# Design review: a nanobody against a winged helix-turn-helix regulator

The target is a winged helix-turn-helix transcriptional regulator from Eubacteriales, possibly one domain of a longer protein. The binder is a nanobody, a single antibody domain that makes contact mainly through three loops, CDR1 to CDR3.

Target sequence: MTQKNDFYDENAELLKALSNPTRLKIICLLSENKCNVVSIETSLGIKQSNISRQLFVLKSAGIVKGEREGNEIFYEIINEKVIRLVNCLEN

Starting binder sequence: QVQLVESGGGLVRTGGSLRLSCAASGSISSMGAVKWYRQAPGLQREWIATIRNRFKPEYASSVEGRFTGSRENEETVYLYLNNLEPEDTAVYYCEVFSIETHERYWGQGTQVTVSS

Predicted starting complex, target first:
Amino acid sequence: MTQKNDFYDENAELLKALSNPTRLKIICLLSENKCNVVSIETSLGIKQSNISRQLFVLKSAGIVKGEREGNEIFYEIINEKVIRLVNCLEN
Amino acid sequence: QVQLVESGGGLVRTGGSLRLSCAASGSISSMGAVKWYRQAPGLQREWIATIRNRFKPEYASSVEGRFTGSRENEETVYLYLNNLEPEDTAVYYCEVFSIETHERYWGQGTQVTVSS
């Protein structure tokens, strides 16, 4: 299975991953700094189970990654295109 | 407790330069993204720059190439204003995301006045 993804398929999947209010809130928060799930819950007032599901979608789309730091996992944005999209939406 | 101080404003002639600073104090140990805005009398507040920790700064087209933002340390960000024009006259504000509280805070602003 070595087919190249075409530009439209890849970007459509990226945009689909962002087309959710909760995921947009998470992305905007992560654009400020990396966060663990507890911090995201505290900031957004959304249950951790929901946040974990949304983070899974974002991670699967290549938008964020999680890294273990001690006993916690911190998430951060790894796609700079998404940062530019956030800036465009905010300003 | 987070306290923000913008400073570095003043009176400068056309073509001059200023360095604005946005400094956090109190119980903050570090800033997240810092956004700069300005508001001229009778106009709406205008976003002009965003300085993030791990990403390139972004600028409004009205100031790109003339203004440069940089992070000095965890508590201080600078905005360099070069080739100033009378149209740049405004009160300049920073808005700071606190990594500790996950809240946004505003300073009271610093006046920049550009004379011809």
């Amino acid at each position: 299975m070595t087919q190249k993804n075409d530009f439209y398929d890849e970007n459509a999947e990226l945009l689909k991953a962002l087309s959710n209010p909760t995921r947009l809130k998470i992305i905007c928060l992560l654009s400020e700094n990396k966060c663990n799930v507890v911090s995201i819950e505290t900031s957004l007032g959304i249950k951790q189970s929901n946040i974990s599901r949304q983070l899974f979608v974002l991670k699967s789309a290549g938008i964020v990654k999680g890294e273990r730091e001690g006993n916690e996992i911190f998430y951060e944005i790894i796609n700079e295109k998404v940062i530019r999209l956030v800036n465009c939406l905010e300003n | 407790q987070v306290q923000l101080v913008e400073s570095g404003g003043g009176l400068v002639r056309t073509g001059g330069s200023l360095r604005l600073s946005c400094a956090a104090s109190g119980s903050i140990s570090s800033m997240g993204a810092v956004k700069w805005y300005r508001q001229a009398p009778g106009l709406q507040r205008e976003w002009i720059a965003t300085i993030r920790n791990r990403f390139k700064p972004e600028y409004a087209s009205s100031v790109e190439g003339r203004f440069t933002g940089s992070r000095e340390n965890e508590e201080t960000v600078y905005l360099y204003l070069n080739n100033l024009e009378p149209e740049d006259t405004a009160v300049y504000y920073c808005e700071v995301f606190s990594i500790e509280t996950h809240e946004r805070y505003w300073g009271q602003g610093t006046q920049v006045t550009v004379s011809s």

Both chains are numbered sequentially from their first residue, not by an antibody scheme. Each effect reported below rests on an interface score from a structure prediction model; the structures are modelled too, and nothing was measured.

The site on the target combines greasy and polar ground. Helical residues L29, I83 and C28 offer hydrophobic surface, while E32, E76 and E90 bring negative charge. S31, S43, N87 and N91 can form hydrogen bonds.

The starting binder met this surface with all three loops. In CDR1, the backbone of A33 hydrogen-bonded to target E32 and K35 formed a salt bridge with target E90. In CDR2, R52 and R54 paired with target E90 and E76, F55 lay against target E80 and I83, and E58 hydrogen-bonded to target N87. In CDR3, F97 covered target L29 and E32, I99 touched target N33, H102 hydrogen-bonded to target S43, and R104 paired with target E32. Framework residue W47 rested on target N87 and N91.

Each round tested one or two mutations on the parent sequence, meaning the best design up to that point.

## Round 1: R52P

The mutation R52P, in CDR2, was predicted to weaken binding severely, so the parent sequence stayed as it was. R52 had hydrogen-bonded to target S31, through both its side chain and its backbone, while lying against I83 and forming a salt bridge with E90. With P52 the model found no placement it could trust. A likely reason is that proline's uncharged side chain cannot replace arginine's salt bridge or hydrogen bonds.

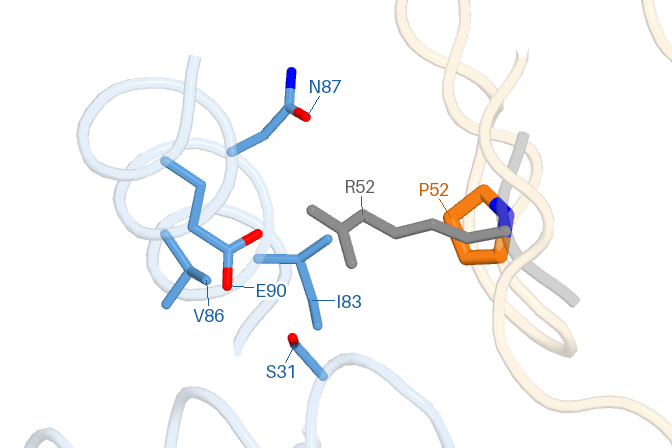
Close-up of R52P, with the old side chain in gray, the new one in orange and target residues S31, I83, V86, N87 and E90 in blue. Throughout, dashed lines are the polar contacts of just the one model drawn; some don't hold up in repeat predictions, and the text doesn't count them.

## Round 2: R54L + I99T

R54L in CDR2 and I99T in CDR3 were tested together, and the pair was predicted to impair binding. The parent sequence was kept. R54 had formed a salt bridge with target E76, and I99 had sat against target N33. Neither new residue was given a reliable position. Leucine cannot pair with a glutamate, which may have contributed, but the round does not show how much each mutation mattered.

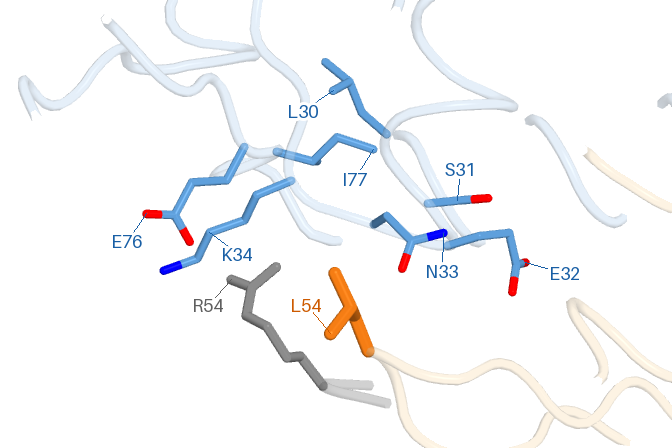
Close-up of R54L beside target residues L30, S31, E32, N33, K34, E76 and I77.

## Round 3: H102F

With H102F, in CDR3, the modelled interface improved clearly, and the mutation was carried forward. H102 had touched target S39 and hydrogen-bonded to S43. F102 gave up that hydrogen bond and lay instead against L29, T42 and S43. The gain probably reflects the larger hydrophobic ring finding greasy surface at L29.

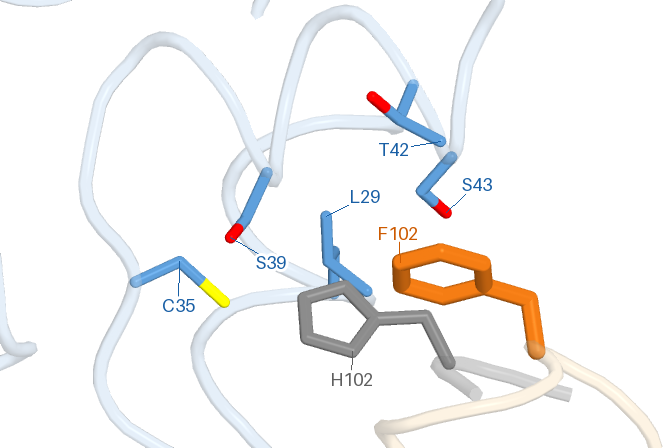
Close-up of H102F beside target residues L29, C35, S39, T42 and S43.

## Round 4: T101G

T101G, next to the new F102, was predicted to strengthen binding, again by a clear margin, and it joined the parent sequence. T101 had made no steady contact with the target, and G101 came only into marginal contact with target S43. The contacts therefore do not explain the gain. Glycine's lack of a side chain may have eased the fit of the loop, but that is a guess.

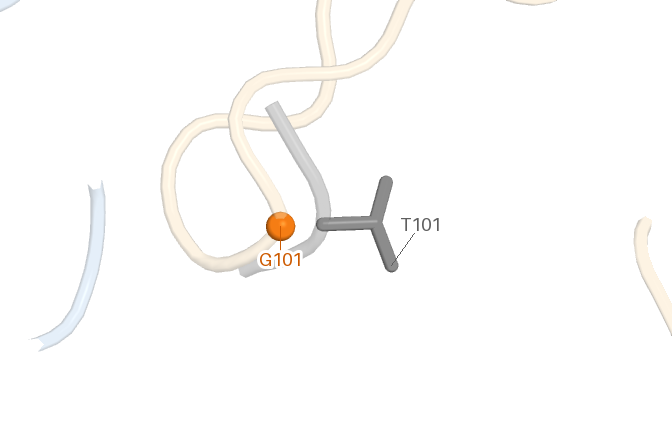
Close-up of T101G, with the old binder laid onto the new pose and no target residue close enough to be drawn.

## Round 5: R52H

R52H returned to the CDR2 position of the first round and left predicted binding about level, so R52 was retained. In the current parent sequence, R52 formed salt bridges with target E32 and E90 and a hydrogen bond to S31. H52 kept only a hydrogen bond to E32. Nearby, the backbones of R54 and target S31 became hydrogen-bonded, and F55 exchanged S31 for R84, while F97 lost C28. Histidine is still polar enough to bond with a glutamate, which may be why it was tolerated where proline was not.

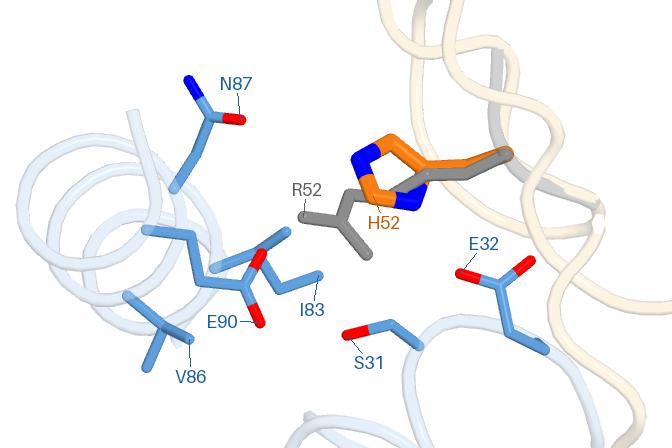
Close-up of R52H beside target residues S31, E32, I83, V86, N87 and E90.

## Round 6: T50S

T50S, in CDR2, was predicted to weaken binding, and the parent sequence was unchanged. Both the old threonine and the new serine made only light contact with target N87 and N91, so the listed contacts do not account for the loss. Serine is slightly smaller and less greasy, which could matter at the edge of an interface, but nothing in the model confirms it.

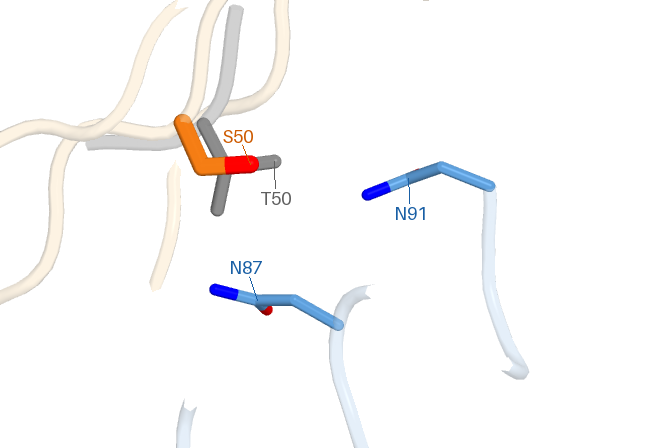
Close-up of T50S beside target residues N87 and N91.

## Round 7: E100K

E100K reversed a charge in CDR3, yet the modelled interface neither improved nor deteriorated appreciably. The mutation was not adopted. E100 had only grazed target T42 and S43, whereas K100 lay against T42. Elsewhere, R54 came near target K34, which carries the same charge. Because T42 and S43 are uncharged, the sign of the charge at position 100 may simply count for little.

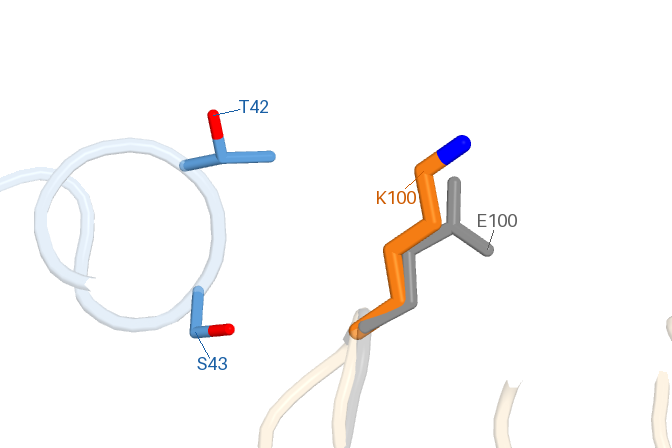
Close-up of E100K beside target residues T42 and S43.

## Round 8: T50Q + E58N

T50Q and E58N, both in CDR2, were made together. The pair was predicted to improve binding clearly, and both were carried forward. Q50 hydrogen-bonded to target E90 and N91, where T50 had made only slight contact. N58 still lay against N87, but its hydrogen bond moved from N87 to N91. K35 also shifted, giving up its salt bridge with E90 for hydrogen bonds to the E90 backbone and to N91, and R52 lost its hydrogen bond to S31. Uncharged amide side chains seem well suited to this polar corner, though the round cannot divide the credit between them.

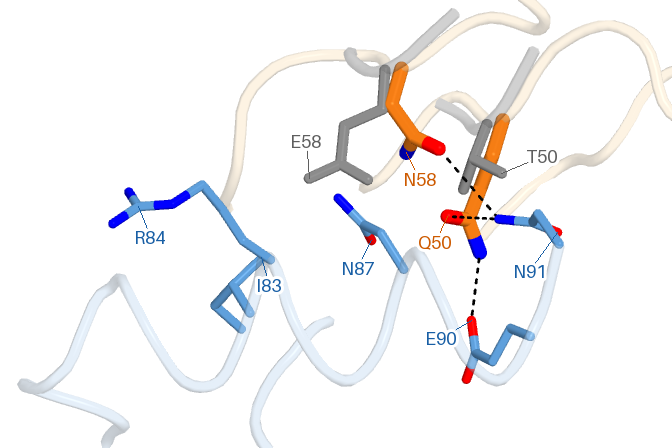
Close-up of T50Q and E58N beside target residues I83, R84, N87, E90 and N91.

## Round 9: G32H + N53D

G32H in CDR1 and N53D in CDR2 were tried as a pair, and the modelled interface deteriorated sharply. Neither was kept. G32 had made only slight contact with target E32. N53 was much more engaged with that glutamate, hydrogen-bonding to it through its backbone, reaching the E32 backbone with its side chain, and lying against it. The variant had no dependable pose. Aspartate would bring a negative charge close to E32, a plausible source of repulsion, but the share due to G32H is unknown.

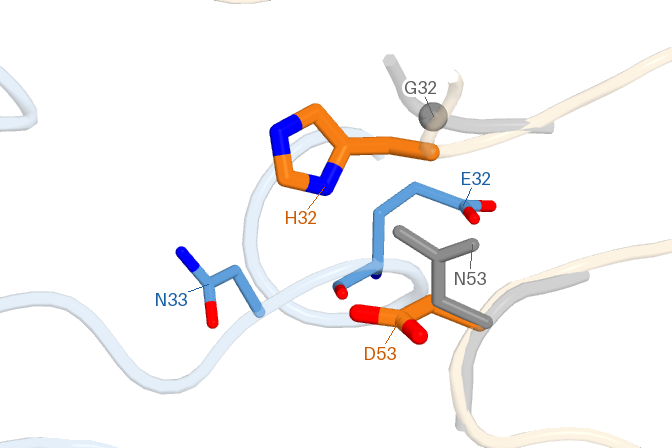
Close-up of G32H and N53D, with the variant laid onto the earlier design's pose beside target residues E32 and N33.

## Round 10: N58L

N58L, at a position changed two rounds earlier, was predicted to weaken binding greatly, so N58 remained. N58 had lain against target N87 and hydrogen-bonded to N91. L58 touched R84 and N87 but lost that hydrogen bond, and the whole pose shifted. K35 let go of E90 and N91 and formed a salt bridge with E32 instead. Leucine's side chain cannot hydrogen-bond, which probably makes it a poor match for this polar patch.

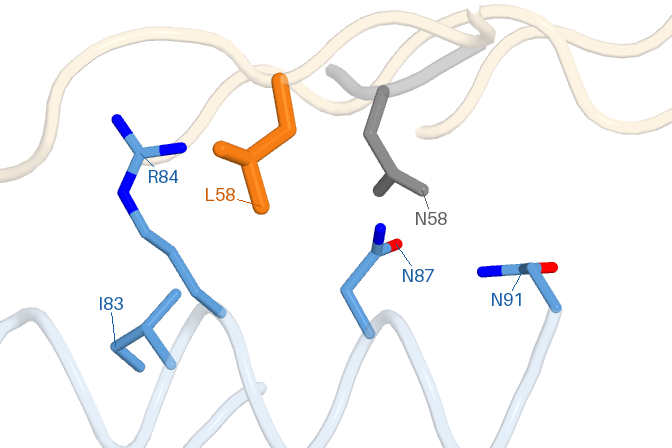
Close-up of N58L beside target residues I83, R84, N87 and N91.

## Round 11: F55I

F55I, in CDR2, was predicted to impair binding severely, and the parent sequence stood. F55 had lain across target S31, I77 and I83. I55 is hydrophobic as well, but the model gave it no trustworthy position. Greasiness alone therefore seems insufficient here; the size or flat aromatic ring of phenylalanine may be needed to cover the patch.

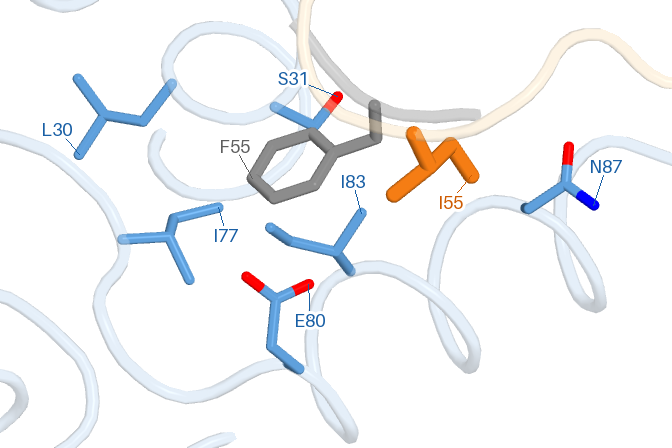
Close-up of F55I beside target residues L30, S31, I77, E80, I83 and N87.

## Round 12: F102H

F102H restored the starting residue in CDR3, now in the company of the later mutations. The modelled interface deteriorated sharply, and F102 stayed. F102 had covered target K25, C28, L29 and L44, while H102 reached only S43 and L44. F97 also lost C28, although R52 gained a hydrogen bond to S31. As in round 3, the likely reason is that the more polar histidine suits this greasy surface less well.

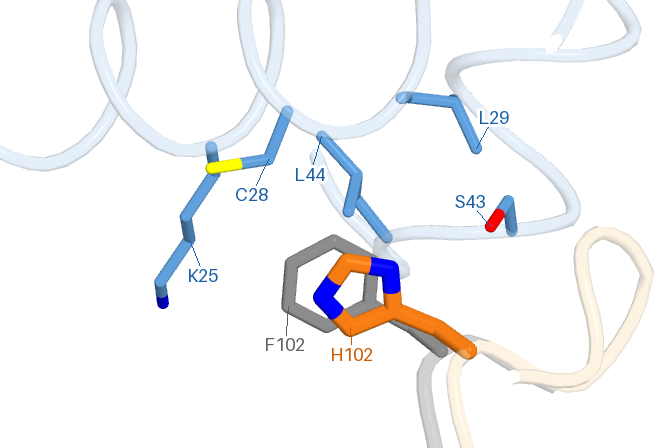
Close-up of F102H beside target residues K25, C28, L29, S43 and L44.

## Round 13: G32Y + F102W

G32Y in CDR1 and F102W in CDR3 were tested together and predicted to weaken binding by a large margin. Both were dropped. G32 had been in slight contact with target E32, and F102 had covered K25, C28, L29 and L44. The model could not place either new residue reliably. Both are bulkier than what they replaced, so crowding is possible, but the round cannot say at which position.

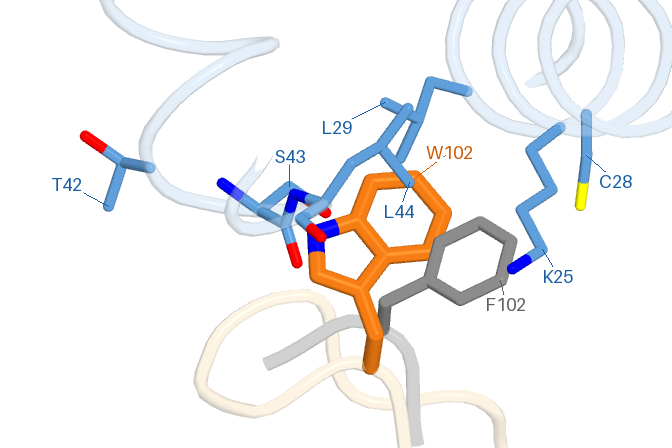
Close-up of F102W, with the variant laid onto the earlier design's pose beside target residues K25, C28, L29, T42, S43 and L44.

## Round 14: K35R

K35R, in CDR1, made almost no difference to predicted binding, and K35 was retained. Both side chains hydrogen-bonded to the backbone of target E90 and to N91. Lysine and arginine are both long and positively charged, which fits their near equivalence.

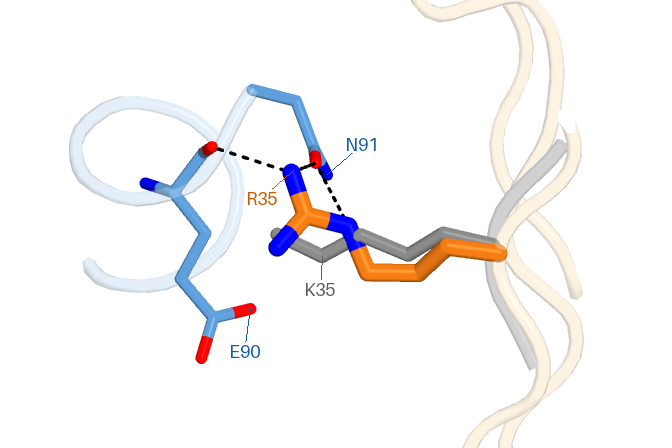
Close-up of K35R beside target residues E90 and N91.

## Round 15: I99F

I99F, in CDR3, was predicted to impair binding severely and was not adopted. I99 had lain against target E32, with its backbone hydrogen-bonded to S43. F99 lost both contacts and moved onto C28 and L29, the very residues that F97 then gave up. F55 also lost I77, though R52 and N58 gained hydrogen bonds to S31 and N87. The larger ring may have displaced F97 rather than adding to its cover.

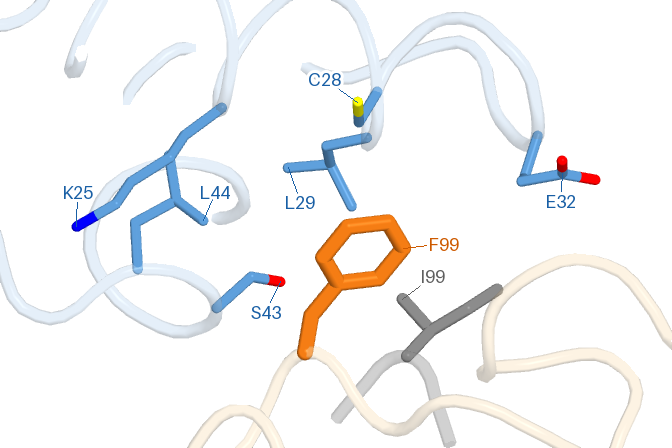
Close-up of I99F, with the old binder laid onto the new pose beside target residues K25, C28, L29, E32, S43 and L44.

## Round 16: A33R

A33R, in CDR1, left the modelled interface about as good as before, so A33 was kept. The backbone hydrogen bond to target E32 survived, and the longer R33 side chain also lay against that residue. Meanwhile Q50 exchanged its hydrogen bond with E90 for one with N87. Since the main contact comes from the backbone, the side chain may matter less here.

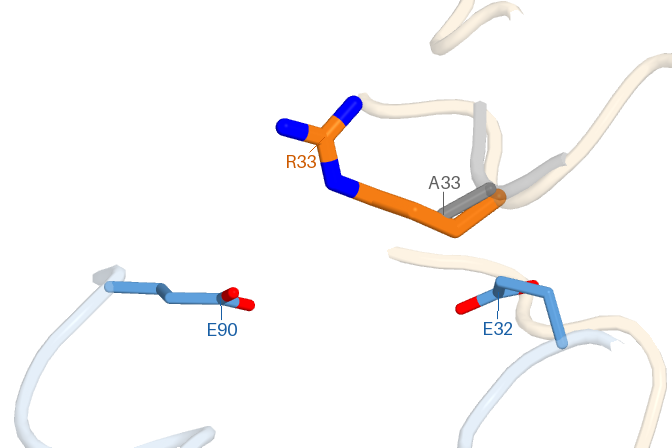
Close-up of A33R beside target residues E32 and E90.

## The final design

The best design overall was the parent sequence formed in round 8. It carries H102F, T101G, T50Q and E58N, and is predicted to bind far more strongly than the starting binder.

Final binder sequence: QVQLVESGGGLVRTGGSLRLSCAASGSISSMGAVKWYRQAPGLQREWIAQIRNRFKPNYASSVEGRFTGSRENEETVYLYLNNLEPEDTAVYYCEVFSIEGFERYWGQGTQVTVSS

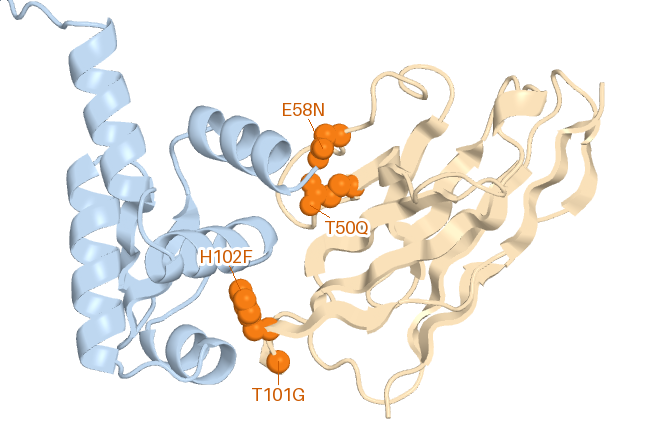
The whole final complex, with the target in pale blue, the binder in pale orange and the side chains that differ from the start as orange spheres.

## What this target wants from a binder

The predictions favor phenylalanine at two positions. F55 covers target S31, I77 and I83, and isoleucine was a poor substitute. F102 covers K25, C28, L29 and L44, and was favored over histidine in both directions; tryptophan was tried there only alongside G32Y. Beside F102, glycine at 101 was favored over threonine for reasons the contacts do not show. I99 should not become phenylalanine, while threonine there remains unresolved because it came with R54L.

Around target N87, E90 and N91, the predictions favor side chains that can hydrogen-bond. Q50 and N58 did well as a pair, serine at 50 fell short of threonine, and leucine at 58 was strongly disfavored. Position 35 accepts either lysine or arginine.

Target E32 and E90 favor a polar or positively charged partner at position 52, where arginine and histidine scored alike and proline failed. R54 faces E76 and is worth keeping, though its loss was never tested alone. Near E32, an added negative charge at 53 looks risky, and so does bulk at 32, but both were seen only in pairs. Positions 33 and 100 tolerated large changes, which makes them the freer places to explore.